The target was a bacterial MerR family transcriptional regulator: MADNLLDIAEVADRCGLAPSALRFYEQRGLIESTGRNGLRRTYHPDVLGRLAMIICAREAGFTLAEITRFTRATPGDTDIRANMAQKARDLEDDIARLLRMRDGLRHAATCTHEVLVDCPEFKRTLANPAPRPARTRKSSSTARRRSGAA

The starting design was a 63-residue minibinder: MSPESKERMKLYLHRRYRRFKRRYGNDDPENAFVDFLQSIGEEGYDFDDEFDKELFQYLFENQ

Co-folded model of the target and the binder:
Amino acid sequence: MADNLLDIAEVADRCGLAPSALRFYEQRGLIESTGRNGLRRTYHPDVLGRLAMIICAREAGFTLAEITRFTRATPGDTDIRANMAQKARDLEDDIARLLRMRDGLRHAATCTHEVLVDCPEFKRTLANPAPRPARTRKSSSTARRRSGAA
Amino acid sequence: MSPESKERMKLYLHRRYRRFKRRYGNDDPENAFVDFLQSIGEEGYDFDDEFDKELFQYLFENQ
């Protein structure tokens, strides 16, 4: 019998995910079970590649709604391509910020100031963070102004 | 799982999710919910499909 099906516990273990997270992804339609072996859901091994993509996309800052859309997208979907380009720009900003933090920590490791936080290089690097990229664009106009400042 | 046990589980997870969300803030709601489900790891159970739907809907809608 060359059945390659995996149960939910084996999938969870291989992906480092909780079984409840897998069930939520299935409810959201991001993965599909093949059935059950007794009481446990079973999956085709291809689910492992799908989950790896979902995990990576979440790390890149995509919402589950965005991931759902781009798993169904074709090369002609210009809106999806623009979204991916924007995420790439956001990652460039994160990379720049992290590089500055790394440089500040490298300086701190060799700095001779008696109080580390008084070091000018430490302050300049960690007190002046790069602009944070937009995480997920929410289309709500929530630019609340403070009114009645006392 | 008995109906009584299902209700206790819903209430328990609801309290934990509210504490989790207050502590970990303003992420996208579905990503925050996934992070919560991941945080309860070994305590997650493989419920029947109808209870899963009811539980997830209840928890997500009551935040």

The site centered on target residues A21, F24, Y25 and L64, a largely nonpolar patch bordered by R23, R28 and R58. The binder laid its second helix across this patch, while acidic residues on its third helix paired with target R23, R36 and R41. No affinity measurements back any of this; the structures and outcomes are all predictions.

The first variant carried Q38Y in helix 2, where the glutamine hydrogen-bonded to the backbone of target G16 and A18 and rested against L17 and A18. With tyrosine introduced, the prediction was looser binding than for the parent, meaning the best design so far. The ring lay against G16, L17 and A18 and kept the bond to G16, but lost the one to A18. A glutamine amide, with its separate donor and acceptor, probably suited this exposed backbone better.

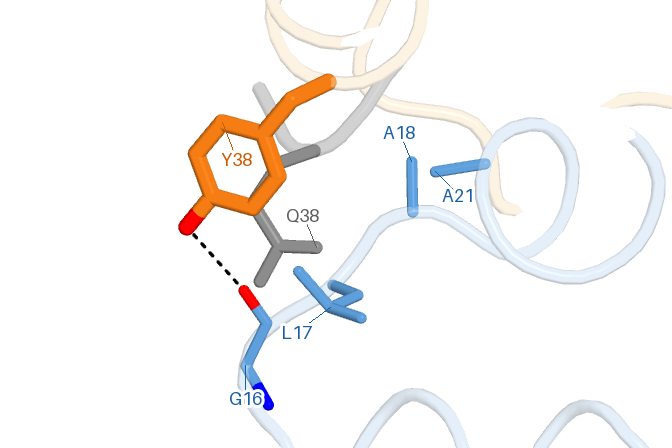
Q38Y, with the old side chain in gray, the new one in orange, and target G16, L17, A18 and A21 in blue. These views use one predicted model apiece and draw its polar contacts as dashes; the description keeps to bonds found in a majority of the models.

V34F enlarged a helix 2 valine that sat against target F24, Y25 and R58. Predicted binding went down. The phenylalanine also reached target A21 and L64, but binder N31 lost its backbone-mediated hydrogen bonds with target R58 and F62. The extra bulk may have disturbed the neighboring fit.

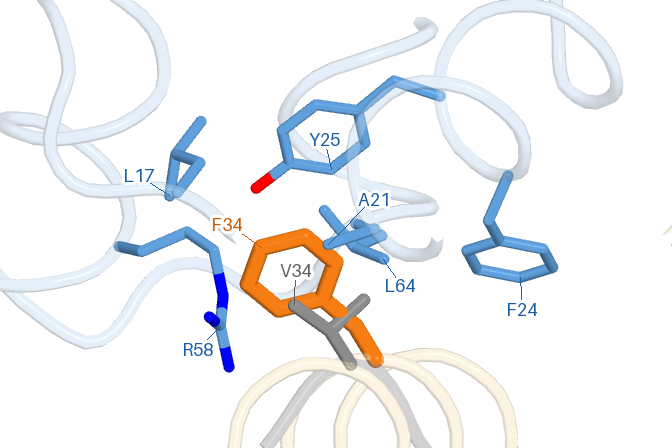
V34F among target L17, A21, F24, Y25, R58 and L64.

A32F changed a helix 2 alanine that had no steady contact with the target. In the prediction, the target was held about as tightly as before. The phenylalanine found no lasting partner either, so it presumably added little buried surface. A new hydrogen bond from the backbone of binder G44 to target R23 brought no evident benefit.

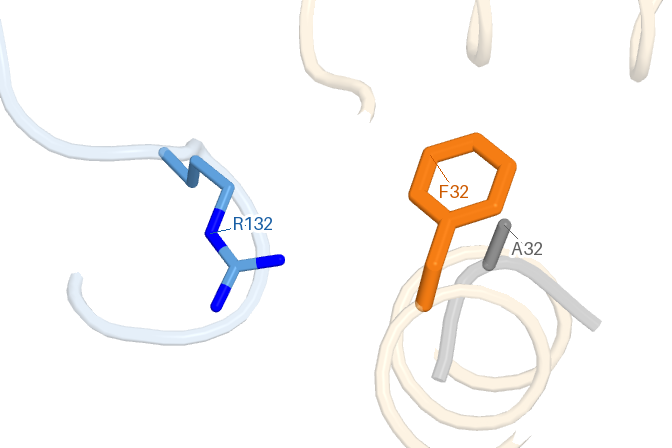
A32F, shown with target R132.

L37N put a polar amide in place of a helix 2 leucine that touched target S20, A21 and F24. This was probably a worse binder, going by the prediction. The asparagine touched only S20, and the pose shifted, with binder D46 gaining a salt bridge to target R23. That apparently did not repay the lost nonpolar cover over A21 and F24.

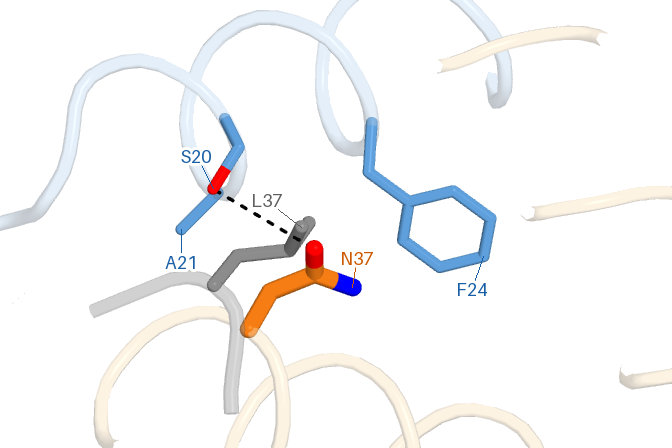
L37N beside target S20, A21 and F24.

V34G removed the side chain that met target F24, Y25 and R58. Incorporating it sharply reduced predicted affinity, and the binder could not be placed with confidence. Glycine offers nothing to fill that space and also tends to destabilize helices, so either effect could have contributed.

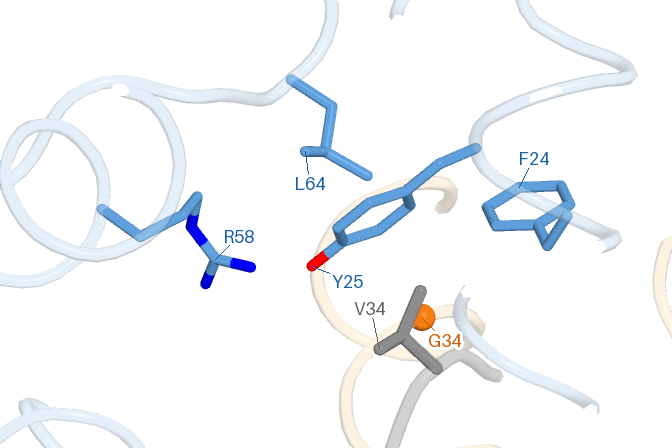
V34G with target F24, Y25, R58 and L64.

V34Q set a longer, polar residue in the valine's place against target F24, Y25 and R58. What came out was looser modelled binding. The glutamine kept those neighbors and hydrogen-bonded to the backbone of target A21, but the binder shifted. Its N31 traded hydrogen bonds to target R58 and F62 for one to the L64 backbone, and its D46 paired with target R23. The added length and the cost of burying an amide likely outweighed the new bonds.

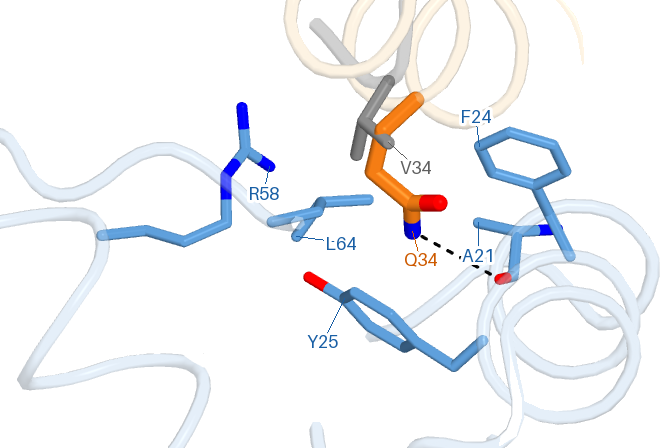
V34Q near target A21, F24, Y25, R58 and L64, with the old binder laid onto the new pose.

N31E replaced the helix 2 asparagine that hydrogen-bonded to target R58 and the backbone of F62. Predicted binding showed no real movement either way. The glutamate formed salt bridges with target R58 and R135, touched T63 and bonded to the L64 backbone. Binder V34 gained contact with target L64, while binder D28 left target T63. It looked like an even exchange of interactions.

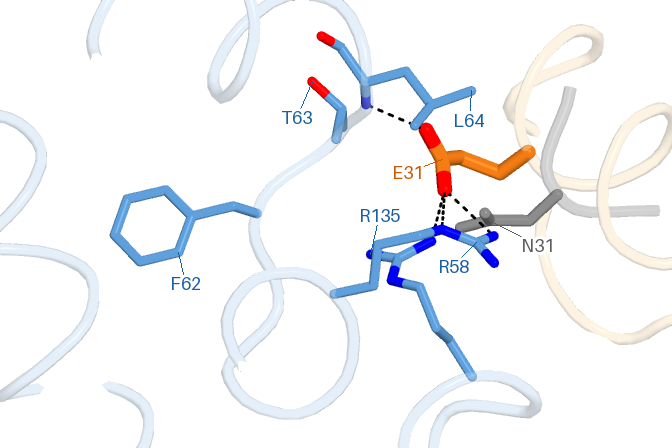
N31E with target R58, F62, T63, L64 and R135.

N31I offered a nonpolar side chain where the asparagine had bonded to target R58 and F62. The target was expected to be held about equally tightly. The isoleucine lay against target R58, T63 and L64. Binder D28 gained a hydrogen bond to the target's L64 backbone, and binder V34 lost touch with R58. Nonpolar contact seemingly made up for the asparagine's bonds.

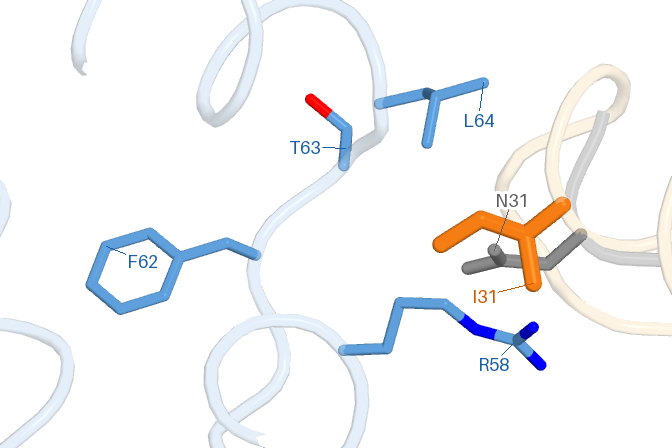
N31I beside target R58, F62, T63 and L64.

L11R put a charge on helix 1, at a leucine with no consistent target contact. It was predicted to be a better binder and became the parent, so later variants carried R11. The arginine had no consistent partner on the target either, leaving the gain unexplained by contacts. One possibility is that a charged residue suited the binder's own surface better.

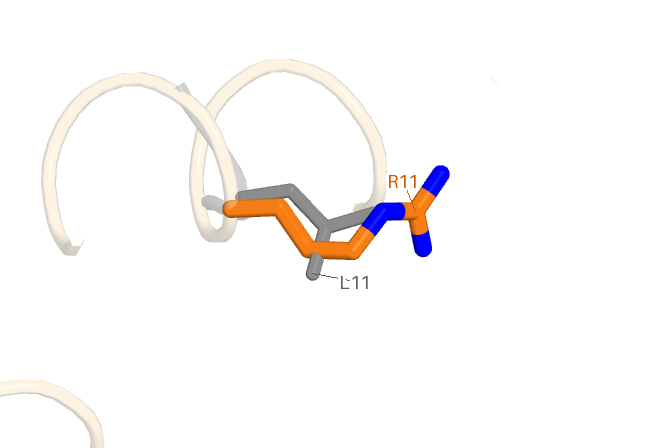
L11R, with the old binder laid onto the new pose and no target residue near enough to draw.

V34I added a single carbon to the valine facing target F24, Y25 and R58. Incorporating it reduced computed affinity relative to the new parent. The isoleucine kept those contacts and reached target L64, and binder D46 formed a salt bridge with target R23. The contacts showed no obvious penalty, though the result suggested little room for even a conservative enlargement.

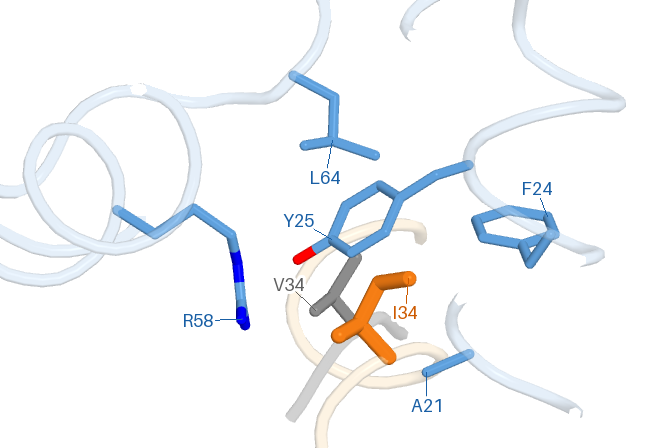
V34I among target A21, F24, Y25, R58 and L64.

G44D changed a binder loop glycine that had no steady partner on the target. With aspartate there, the prediction was weaker binding. The new residue made no steady contact either, so the cause may have lain within the binder, since glycine allows loop conformations that other residues adopt less easily.

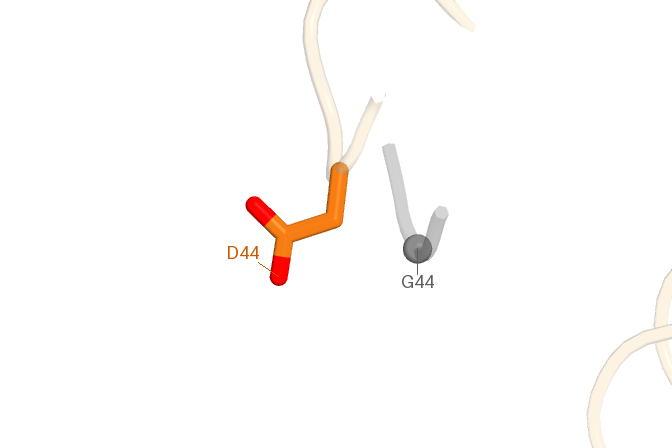
G44D, with the old binder overlaid on the new pose and no target residue close enough to show.

V34Y brought a large ring with a hydroxyl to the valine's spot against target F24, Y25 and R58. Predicted binding fell steeply. The tyrosine hydrogen-bonded to target Y25 and added contacts with A21 and L64, but the pose moved. Binder N31 picked up target T63 while losing its backbone-mediated bonds with R58 and F62, and binder L37 came off target A21. The ring probably made room for itself at its neighbors' expense.

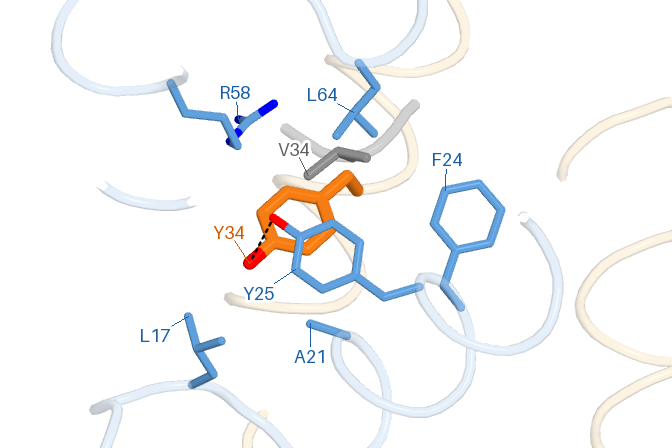
V34Y with target L17, A21, F24, Y25, R58 and L64.

Y24H swapped a helix 1 tyrosine of the binder that made no lasting target contact. The modelled hold on the target stayed about the same. The histidine only grazed target K138, consistent with a position outside the main interface.

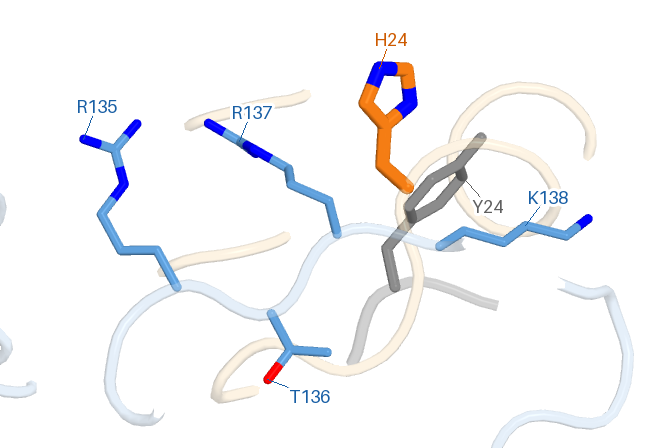
Binder Y24H near target R135, T136, R137 and K138.

V34K placed a positive charge where the valine met target F24, Y25 and R58. The prediction marked it as a much worse binder, and no reliable bound arrangement emerged. A long lysine would likely be costly to bury among aromatic rings, especially beside the positive R58.

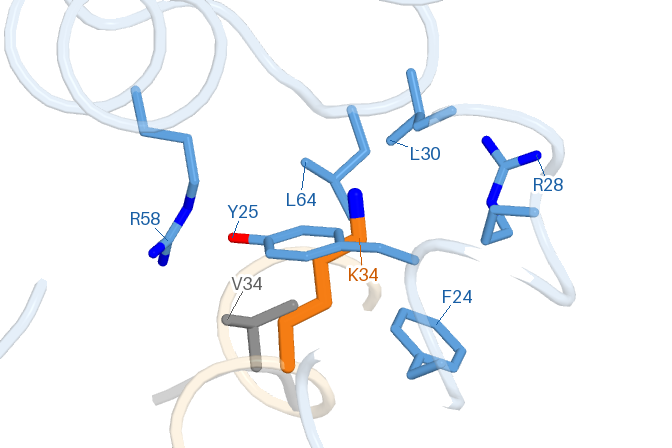
V34K laid onto the earlier design's pose, with target F24, Y25, R28, L30, R58 and L64.

N31Q lengthened the asparagine that bonded to target R58 and the F62 backbone, keeping its amide. The substitution greatly reduced predicted affinity. The glutamine still touched and hydrogen-bonded to R58, but the backbone-mediated bonds were gone. It also lacked the contacts with target T63 and L64 that glutamate and isoleucine had found. That may have contributed, though it hardly explained so large a drop.

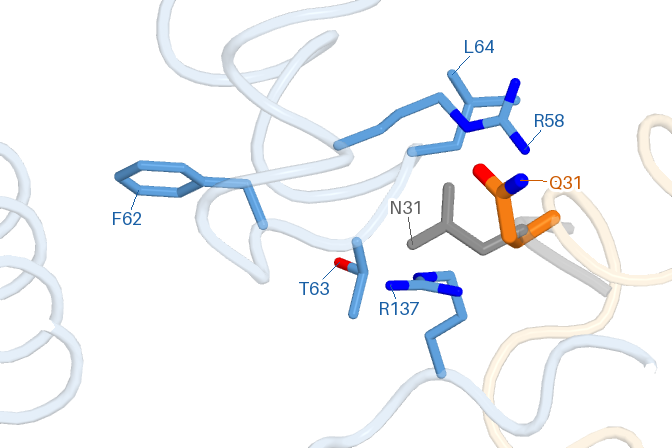
N31Q with target R58, F62, T63, L64 and R137.

D28Q removed a negative charge from the loop before helix 2, where the aspartate leaned on target T63. With glutamine introduced, the prediction was tighter binding, and this variant became the parent. Q28 still touched T63, but the pose shifted. Binder V34 reached target A21, binder D49 settled against target R23, and the backbone of binder F47 hydrogen-bonded to that arginine. In exchange, binder N31, V34 and L37 lost a bond to target F62, contact with R58 and a backbone bond to S20, respectively. The gain plausibly came from this overall reseating.

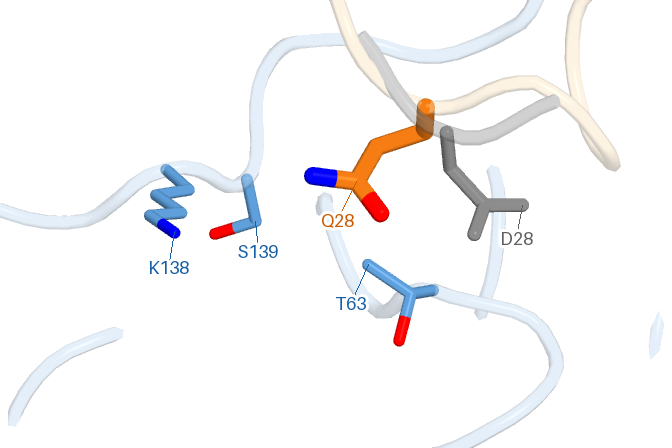
D28Q near target T63, K138 and S139, with the old binder laid onto the new pose.

S5E added an acid to helix 1, at a serine with no regular target contact. Predicted binding stayed roughly level, and the parent was kept. The pose shifted, but the glutamate found no regular partner, probably because it lay too far from the site.

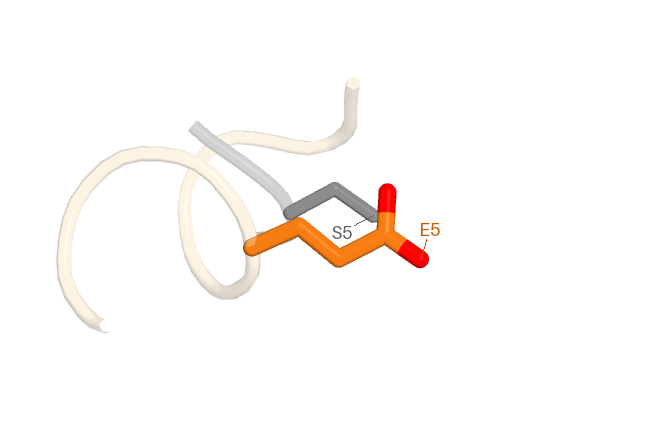
S5E, with no target residue close enough to draw.

The best design combined L11R and D28Q and was predicted to bind far better than the start, with a confidently modelled interface: MSPESKERMKRYLHRRYRRFKRRYGNDQPENAFVDFLQSIGEEGYDFDDEFDKELFQYLFENQ

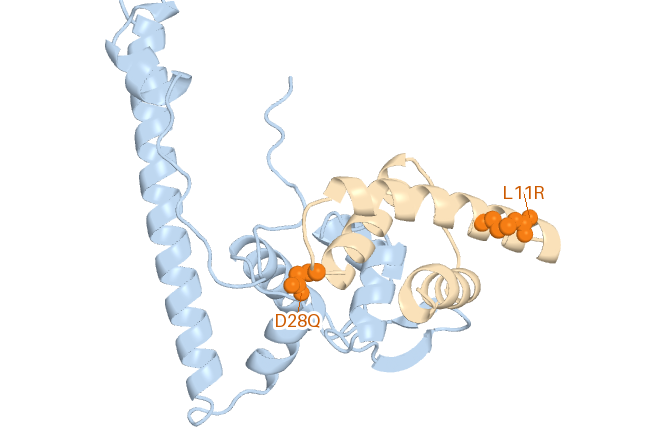
The whole final complex, with the target in pale blue, the binder in pale orange, and the side chains changed by L11R and D28Q as orange spheres.

Overall, the predictions favored a helix presenting compact nonpolar side chains to target A21, F24 and Y25. Binder position 34 preferred valine to every smaller, larger, polar or charged alternative tried, and leucine beat asparagine at 37. Binder F33, F56 and F60 also gathered around target F24, though they were never varied. At the edge, glutamine at binder 38 suited the backbone of target G16 and A18, while binder 31 accepted asparagine, glutamate or isoleucine, but not glutamine.

Around that core, the best model matched the target's arginines with binder acids, likewise untested: E30 and E61 with R28, D35 with R58, D49 with R23 and R41, and D52 with R23. Elsewhere on the binder, the predictions favored arginine at 11, glutamine at 28 and glycine over aspartate at 44. Above all, they argued against emptying, charging or overfilling position 34, even when a larger residue touched more of the target.